# A Nanobody Meets a MoaD/ThiS Family Protein

Our target was a MoaD/ThiS family protein from Flavobacterium, and the sequence shown may be one domain of it. Proteins of this family are small, ubiquitin-like sulfur carriers. The binder was a nanobody, and both chains are numbered sequentially from their first residue.

Target: MEINLLAFGQIAEITGKSTWKISEVEDTNALIQKLEEEFPALVKMKYSIAVNKKVVQTNTIISDKDTIALLPPFSGG

Starting nanobody: EVQLVESGGGLVQTGDSLRLSCAASGSLSSVYAMAWFRQAPGKQRELVARVTNYGSTLYADFAKVRFTISRDTAKQTVYLQMSSLRPEDTAVYYCAVLGYGFHYWGQGTQVTVSS

Structure prediction before any mutation:
Amino acid sequence: MEINLLAFGQIAEITGKSTWKISEVEDTNALIQKLEEEFPALVKMKYSIAVNKKVVQTNTIISDKDTIALLPPFSGG
Amino acid sequence: EVQLVESGGGLVQTGDSLRLSCAASGSLSSVYAMAWFRQAPGKQRELVARVTNYGSTLYADFAKVRFTISRDTAKQTVYLQMSSLRPEDTAVYYCAVLGYGFHYWGQGTQVTVSS
């Protein structure tokens, strides 16, 4: 199982890349855990996650070939 | 909406241990982790440790050896066990919940470590 990640704005600055692939994540909680382990600077940021262009508000199941966007916060805080 | 209640701070001596507690209540369906941050006078707020809903922990380098984050999911409570405290650990410690597109912060609890 493999998914496509898109990082925007400040998130791409932290990750050093704007698109890549990740495997073996069952849901968005697991994805966040894996990303923050690799890129600890993300923990302070209240970024949003979109699954196939839909921003999610809670833990969401991830399917093979899904596209996940990591969106930086809009607020100046 | 989420409410956080911190406790356990205080004045201790170098070498002492201290356990911070934070109980979360309200709607937690959008929360993926609970965390502790700290802010010393004149410094930026910094991560101490975070624990996810799946039990994965992440520690700042200064905390990896001396501090332990744990969570009681039944009580929606997060703990920070601090050992071998040093004067440089003096700070306001903030409980936080980390959610999808949002963070909520507690009021903070003061920890002061004297020599």
């Amino acid at each position: 199982m493999e998914i496509n990640l898109l990082a925007f704005g400040q998130i791409a600055e932290i990750t050093g890349k704007s698109t890549w692939k990740i495997s073996e994540v069952e849901d968005t909680n697991a994805l966040i855990q894996k990303l923050e382990e690799e890129f600890p600077a993300l923990v302070k940021m209240k970024y949003s996650i979109a699954v196939n262009k839909k921003v999610v508000q809670t833990n969401t199941i991830i399917s093979d070939k899904d596209t996940i966007a990591l969106l930086p916060p809009f607020s100046g805080g | 909406e989420v409410q956080l209640v911190e406790s356990g701070g205080g004045l201790v001596q170098t070498g002492d241990s201290l356990r911070l507690s934070c109980a979360a209540s309200g709607s937690l369906s959008s929360v993926y982790a609970m965390a502790w941050f700290r802010q010393a006078p004149g410094k930026q707020r910094e991560l101490v440790a975070r624990v996810t809903n799946y039990g994965s922990t992440l520690y700042a380098d200064f905390a990896k050896v001396r501090f332990t984050i744990s969570r009681d999911t039944a009580k929606q409570t997060v703990y920070l066990q601090m050992s071998s405290l040093r004067p440089e650990d003096t700070a306001v410690y903030y409980c936080a919940v980390l959610g999808y597109g949002f963070h909520y912060w507690g009021q903070g609890t003061q920890v002061t470590v004297s020599s």

Nothing here was measured: the structures are models, and each change in binding reflects how a structure prediction model scored that variant's interface. Each variant was compared with the best design so far, the running best.

## The site on the target

The nanobody sat against a mostly helical face of the target, with loops on either side. Three features matter. Glu36 and Glu37 make the helical part acidic, with Asp27 nearby. Ile32, Pro40 and Val43 offer greasy surface. Lys44 and Lys46 bring positive charge, close to Met45 and Tyr47. The loop from Val56 to Asn59 completes the site.

## CDR3: Tyr100 and Phe102

We began with Y100W + F102I. The binder's Tyr100 was deeply involved: it hydrogen-bonded to the target's Thr28 and Asn29 and packed across Ile32 and the Val56 to Asn59 loop. Phe102 only grazed Lys46. Once Y100W + F102I was in the sequence, affinity was predicted to be far lower. The model gave no reliable placement, so there were no new contacts to read. Tryptophan is larger than tyrosine and lacks its hydroxyl, which may have mattered, but the pair cannot be separated.

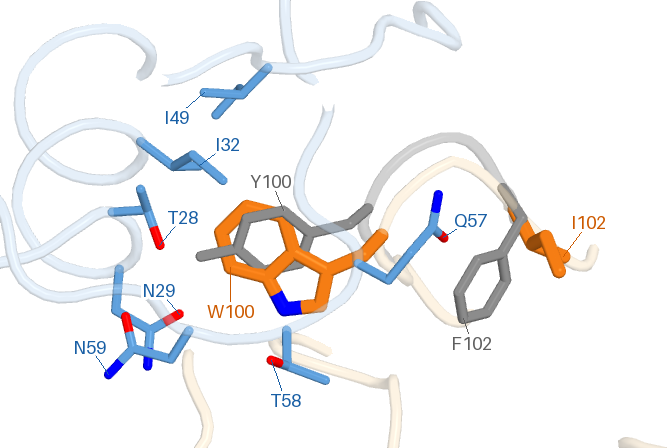
Close-up of Y100W + F102I, with old side chains gray, new ones orange and target residues blue, among them Thr28, Asn29, Ile32 and Gln57. Throughout, dashed lines are the polar contacts of just the one model drawn; the text follows the consensus of the predictions, so the two can differ.

Next came F102W alone, at that same light contact with Lys46. The F102W variant was predicted to be a weaker binder than the running best. Trp102 touched Lys46 no more than phenylalanine had. The losses lay elsewhere: Ser30 lost its hydrogen bond to the backbone of Gln57, and Tyr54 and Tyr100 each lost a contact with Asn59. The bulkier ring may have disturbed its surroundings, though the contacts do not show how.

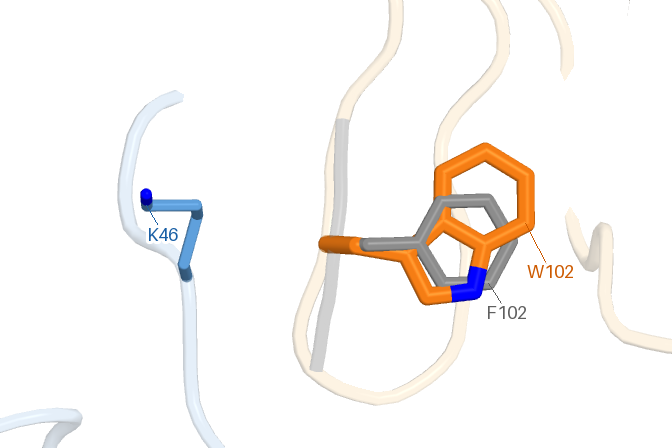
Close-up of F102W, with the target's Lys46 drawn.

## CDR1 and the far side of CDR3

Y32F removed a single hydroxyl. The binder's Tyr32 had packed on the target's Ile32 and Glu36 and hydrogen-bonded to Glu36. Judged against the running best, Y32F was predicted to confer greatly diminished binding to the target. Again the model settled on no dependable pose. Phenylalanine cannot make that hydrogen bond, which probably left Glu36 poorly answered.

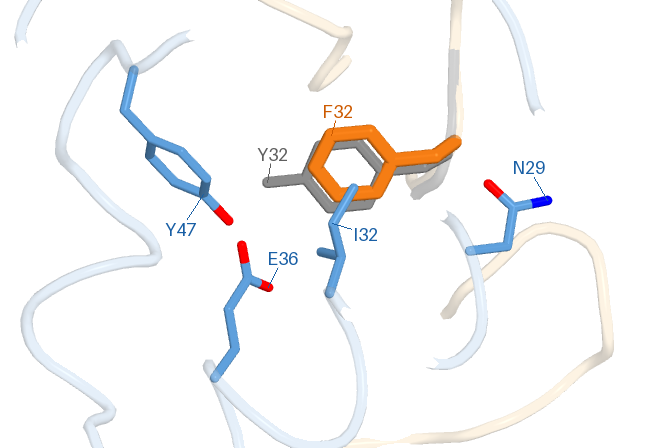
Close-up of Y32F, with target residues Asn29, Ile32, Glu36 and Tyr47 drawn.

S29Q + H103W followed. Ser29 brushed Thr58, while His103 packed on Lys44, Met45 and Lys46 and hydrogen-bonded to the backbone of Met45. According to the prediction, S29Q + H103W made the binder worse at holding the target. Gln29 did no more than serine had. Trp103 packed more widely, adding Val43, but lost the hydrogen bond. Tyr32 also lost its packing on Glu36, and Gly101 its backbone pairing with Tyr47. Greasy surface may not have made up for the lost polar contacts.

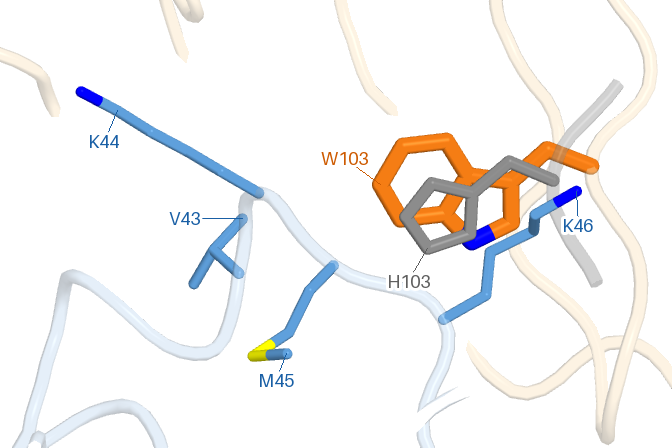
Close-up of H103W, with target residues Val43, Lys44, Met45 and Lys46 drawn.

## Leu58 and its partners

L58Y + G101K touched two loops. Leu58, in CDR2, packed on the target's Pro40; Gly101, in CDR3, paired backbone to backbone with Tyr47. Once L58Y + G101K was in the sequence, affinity was expected to be far lower, and no trustworthy pose emerged. Both new side chains were larger and more polar than the old ones, which may have suited neither spot, but the blame cannot be divided.

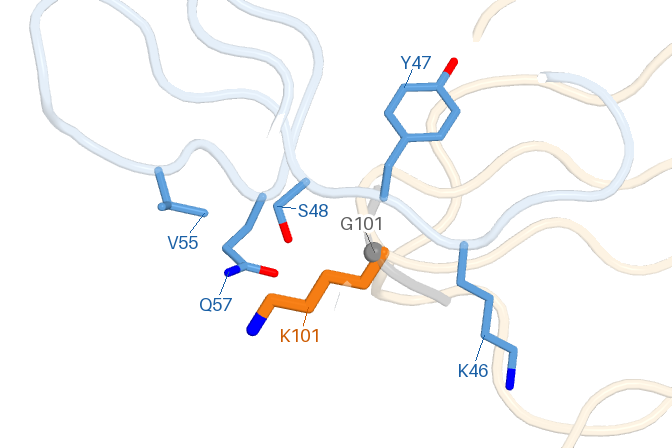
Close-up of G101K, with target residues Lys46, Tyr47, Ser48, Val55 and Gln57 drawn.

S30G + L58V returned to Leu58 and its packing on Pro40, and also changed Ser30, whose side chain hydrogen-bonded to the backbone of Gln57. The S30G + L58V variant was predicted to be a far weaker binder than the running best. The pose was again too uncertain to read. Glycine has no side chain to make that hydrogen bond, and valine is shorter than leucine; either loss could have contributed.

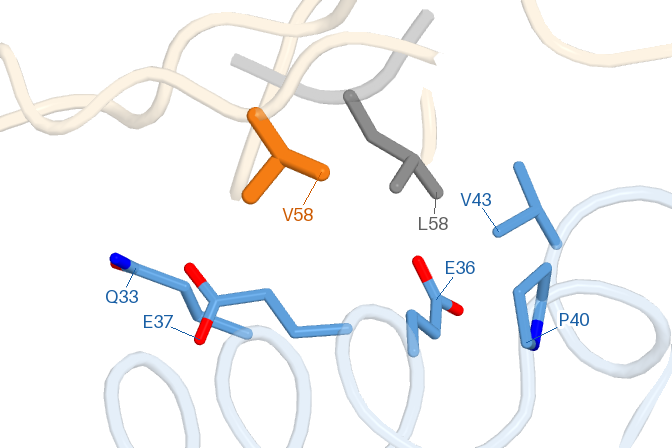
Close-up of L58V, with target residues Gln33, Glu36, Glu37, Pro40 and Val43 drawn.

## Tyr32 opposite Glu36

S29E + Y32R put a positive charge where Tyr32 had packed on Ile32 and Glu36 and hydrogen-bonded to Glu36. Ser29 still only skimmed Thr58. Judged against the running best, S29E + Y32R was predicted to confer no real change in binding to the target. Arg32 kept the packing on Ile32 and formed a salt bridge with Glu36, while Glu29 stayed at the margin. The new charge pair plausibly stood in for the tyrosine's contacts.

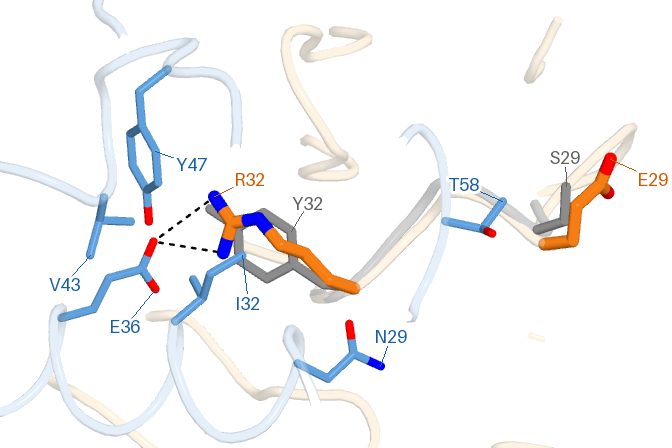
Close-up of S29E + Y32R, with target residues Ile32, Glu36 and Thr58 among those drawn.

Y32E + H103E reversed the charge at that position and added a second acid at His103, which had packed along Lys44 to Lys46 and bonded to the backbone of Met45. According to the prediction, Y32E + H103E made the binder much worse at holding the target. No clear pose was found. Glu32 would have faced the like charge of Glu36, a likely source of repulsion, though Glu103's share is unknown.

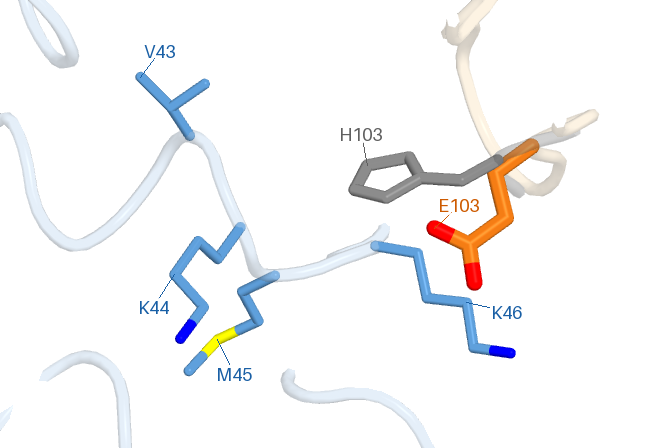
Close-up of H103E, laid onto the earlier design's pose, with target residues Val43, Lys44, Met45 and Lys46 drawn.

## Tyr54 and His103

Y54V changed a CDR2 tyrosine that hydrogen-bonded to the target's Asp27 and Asn59 and packed on Asp27, Asn29 and Ala30. Once Y54V was in the sequence, affinity was predicted to be far lower. Val54 merely skimmed Gln33. Nearby, Ser56 gained a hydrogen bond to Gln33 as Thr52 lost one, Leu58 moved from Pro40 to Glu36, and Phe37 added packing on Val43. Valine is small and nonpolar, so it probably could not replace the tyrosine's polar and aromatic contacts.

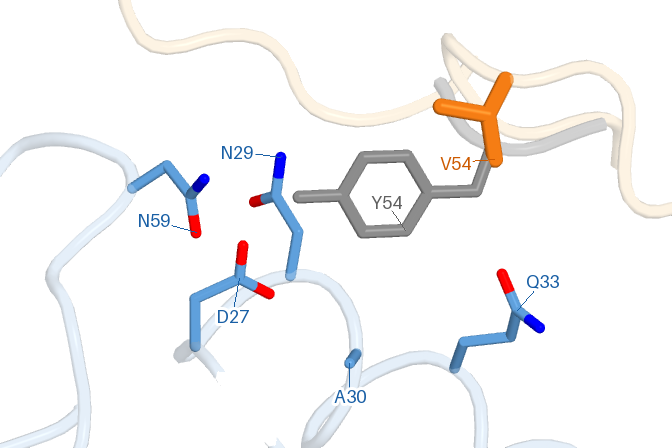
Close-up of Y54V, with target residues Asp27, Asn29, Ala30, Gln33 and Asn59 drawn.

H103R came next, at the histidine that packed on Lys44, Met45 and Lys46 and bonded to Met45's backbone. The H103R variant was predicted to be a stronger binder than the running best. Arg103 formed a salt bridge with Glu36, hydrogen-bonded to the backbone of Leu42, Val43 and Met45, and still packed on Met45 and Lys46. A long, positive side chain likely suited the acid better than histidine did. H103R was carried forward, so every later variant had Arg103.

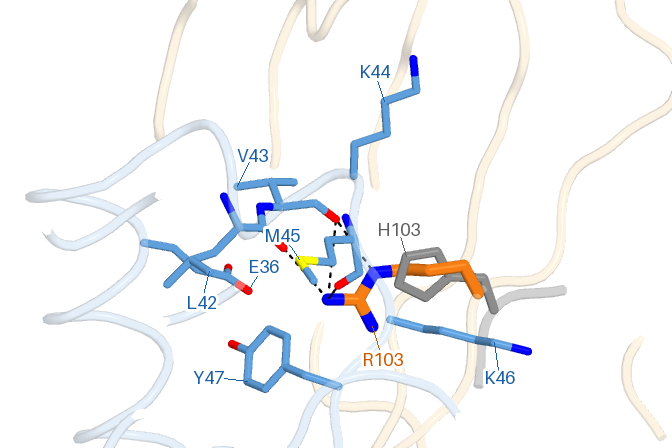
Close-up of H103R, with target residues Glu36, Leu42, Val43, Met45 and Lys46 among those drawn.

## Around the loops

S30Q + G101M revisited Ser30, with its hydrogen bond to Gln57's backbone, and Gly101, with its backbone pairing to Tyr47. Judged against the running best, S30Q + G101M was predicted to confer diminished binding to the target. Gln30 packed on Gln57, and Met101 packed on Val55 and Gln57. The pairing with Tyr47 disappeared, as did Ser56's hydrogen bond to Glu37. The added packing may not have repaid those polar losses.

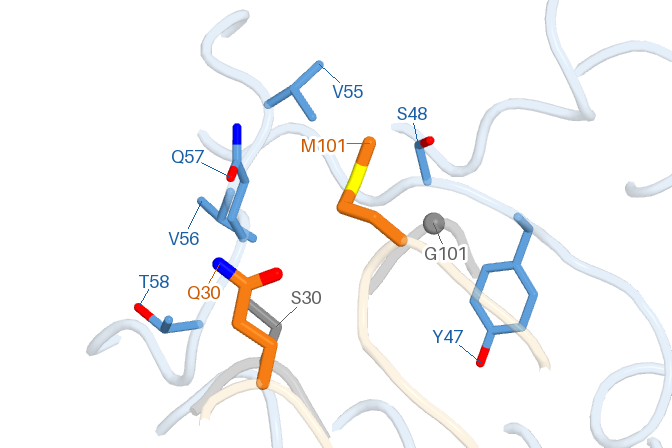
Close-up of S30Q + G101M, with target residues Tyr47, Val55, Gln57 and Thr58 among those drawn.

Y54R went back to the tyrosine that held Asp27 and Asn59 and packed on Asn29 and Ala30. According to the prediction, Y54R made the binder no better or worse at holding the target. Arg54 formed salt bridges with Glu26 and Asp27 in place of the old contacts. Charge attraction probably offset what was lost, and the running best kept its tyrosine.

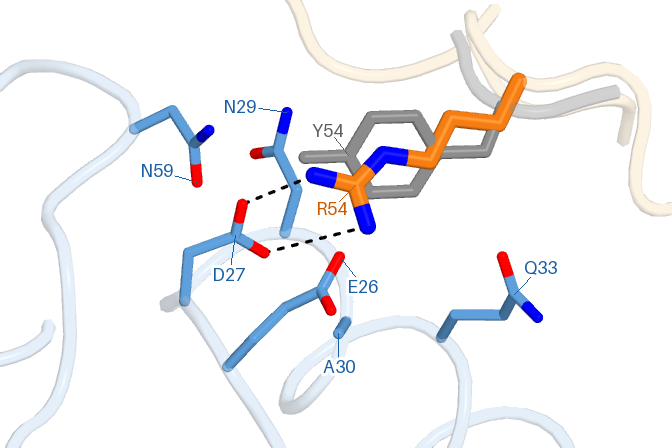
Close-up of Y54R, with target residues Glu26, Asp27, Asn29, Ala30 and Asn59 among those drawn.

N53T changed the neighboring residue, which barely met the target's Asn29. Once N53T was in the sequence, affinity was predicted to be essentially unchanged. Thr53 did gain a hydrogen bond to Asn29, but one polar contact at the edge apparently counted for little. The edit was not kept.

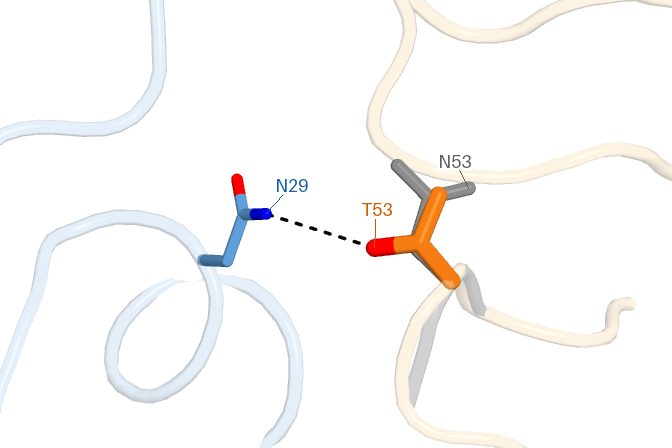
Close-up of N53T, with the target's Asn29 drawn.

## The middle of CDR2

R50L + T52S altered two central residues. Arg50 formed a salt bridge with Glu36 and packed on Val43; Thr52 hydrogen-bonded to and packed on Gln33. The R50L + T52S variant was predicted to be a weaker binder than the running best. Leu50 kept the packing but not the salt bridge, Ser52 made no lasting contact, and Ser56 let go of Gln33 and Glu37. Leaving Glu36 without Arg50's charge was a likely cost, though serine's part cannot be ruled out.

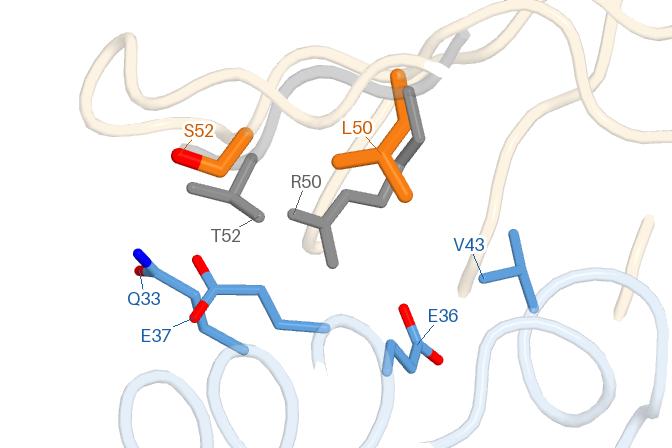
Close-up of R50L + T52S, with target residues Gln33, Glu36, Glu37 and Val43 drawn.

## CDR2 and CDR3 together

S56D + Y100R paired Ser56, which packed on Gln33 and hydrogen-bonded to Glu37, with Tyr100, still spread from Thr28 and Asn29 to the Val56 to Asn59 loop. Judged against the running best, S56D + Y100R was predicted to confer greatly diminished binding to the target. Asp56 kept Gln33 but lost Glu37. Arg100 kept only Asn29, Gln57 and Thr58, while Tyr54 gained a hydrogen bond to Asn29's backbone. Arginine lacks an aromatic ring, and aspartate shares Glu37's charge; either may have hurt.

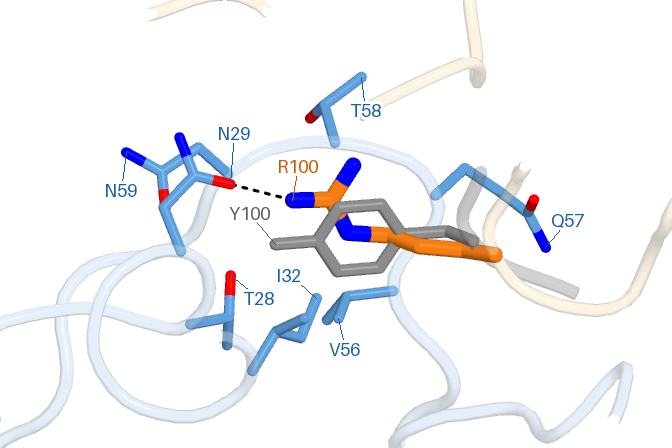
Close-up of Y100R, with target residues Thr28, Asn29, Ile32, Gln57 and Asn59 among those drawn.

N53T + F102W combined two edits seen before, now alongside Arg103. Asn53 and Phe102 had only light contact with Asn29 and Lys46. According to the prediction, N53T + F102W made the binder better at holding the target. Yet both new side chains touched the target as lightly as the old ones. Ser30 lost its hydrogen bond to Gln57's backbone, and Arg103 lost one to Leu42's. The contacts do not explain the gain. Both edits were carried forward.

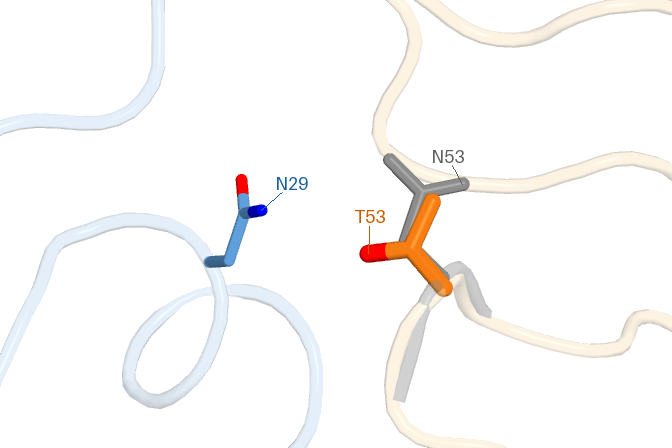
Close-up of N53T, with the target's Asn29 drawn.

Y54R + S56N then tested Tyr54, with its contacts from Asp27 to Asn59, together with Ser56, which met Gln33 and Glu37. Once Y54R + S56N was in the sequence, affinity was predicted to stay about the same. Arg54 again formed salt bridges with Glu26 and Asp27, and Asn56 kept both of serine's contacts, but Thr52 lost Gln33. The new charge pairs may have balanced the losses. The running best stayed as it was.

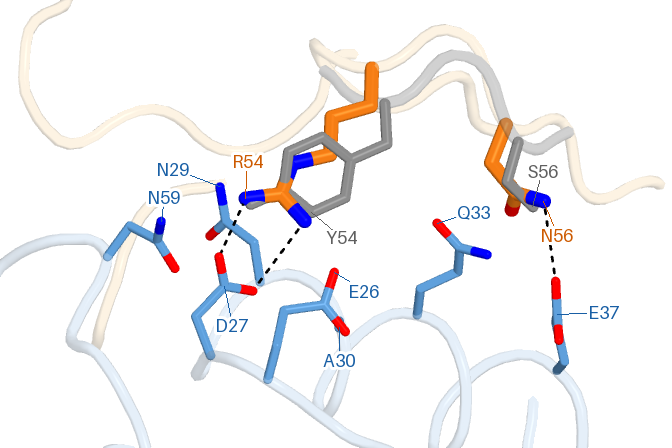
Close-up of Y54R + S56N, with target residues Glu26, Asp27, Gln33, Glu37 and Asn59 among those drawn.

## The design that came through

The overall best carried H103R, N53T and F102W, and was predicted to bind better than the starting nanobody. Its interface was modelled with moderate confidence.

Final nanobody: EVQLVESGGGLVQTGDSLRLSCAASGSLSSVYAMAWFRQAPGKQRELVARVTTYGSTLYADFAKVRFTISRDTAKQTVYLQMSSLRPEDTAVYYCAVLGYGWRYWGQGTQVTVSS

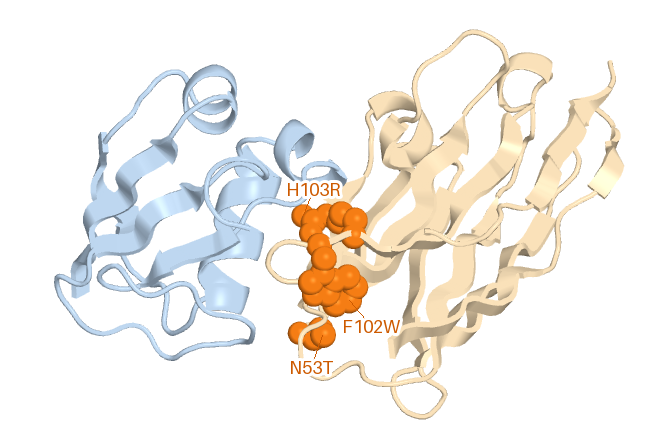
The whole final complex, target pale blue and binder pale orange, with the side chains that differ from the start as orange spheres.

## What this target wants from a binder

The predictions favored answering Glu36 with hydrogen bonds or positive charge. Arg103 gave the clearest gain, and Arg50 reached the same acid. At position 32, tyrosine served well and arginine seemed an adequate substitute, while phenylalanine fared badly. Glutamate there also did badly, though only alongside a second edit.

Position 100 favored tyrosine, whose ring and hydroxyl served both the helix and the loop; its replacements failed, but always with a partner edit. Position 54 wanted reach and polarity, as tyrosine or arginine, and not a small greasy residue.

Gly101 and Leu58 are best left alone until tested singly, since every change there came in a losing pair. Positions 53 and 102 are subtler: the same tryptophan looked harmful in one background and was part of a gain in another. Edits at the rim are worth retesting once the center has changed.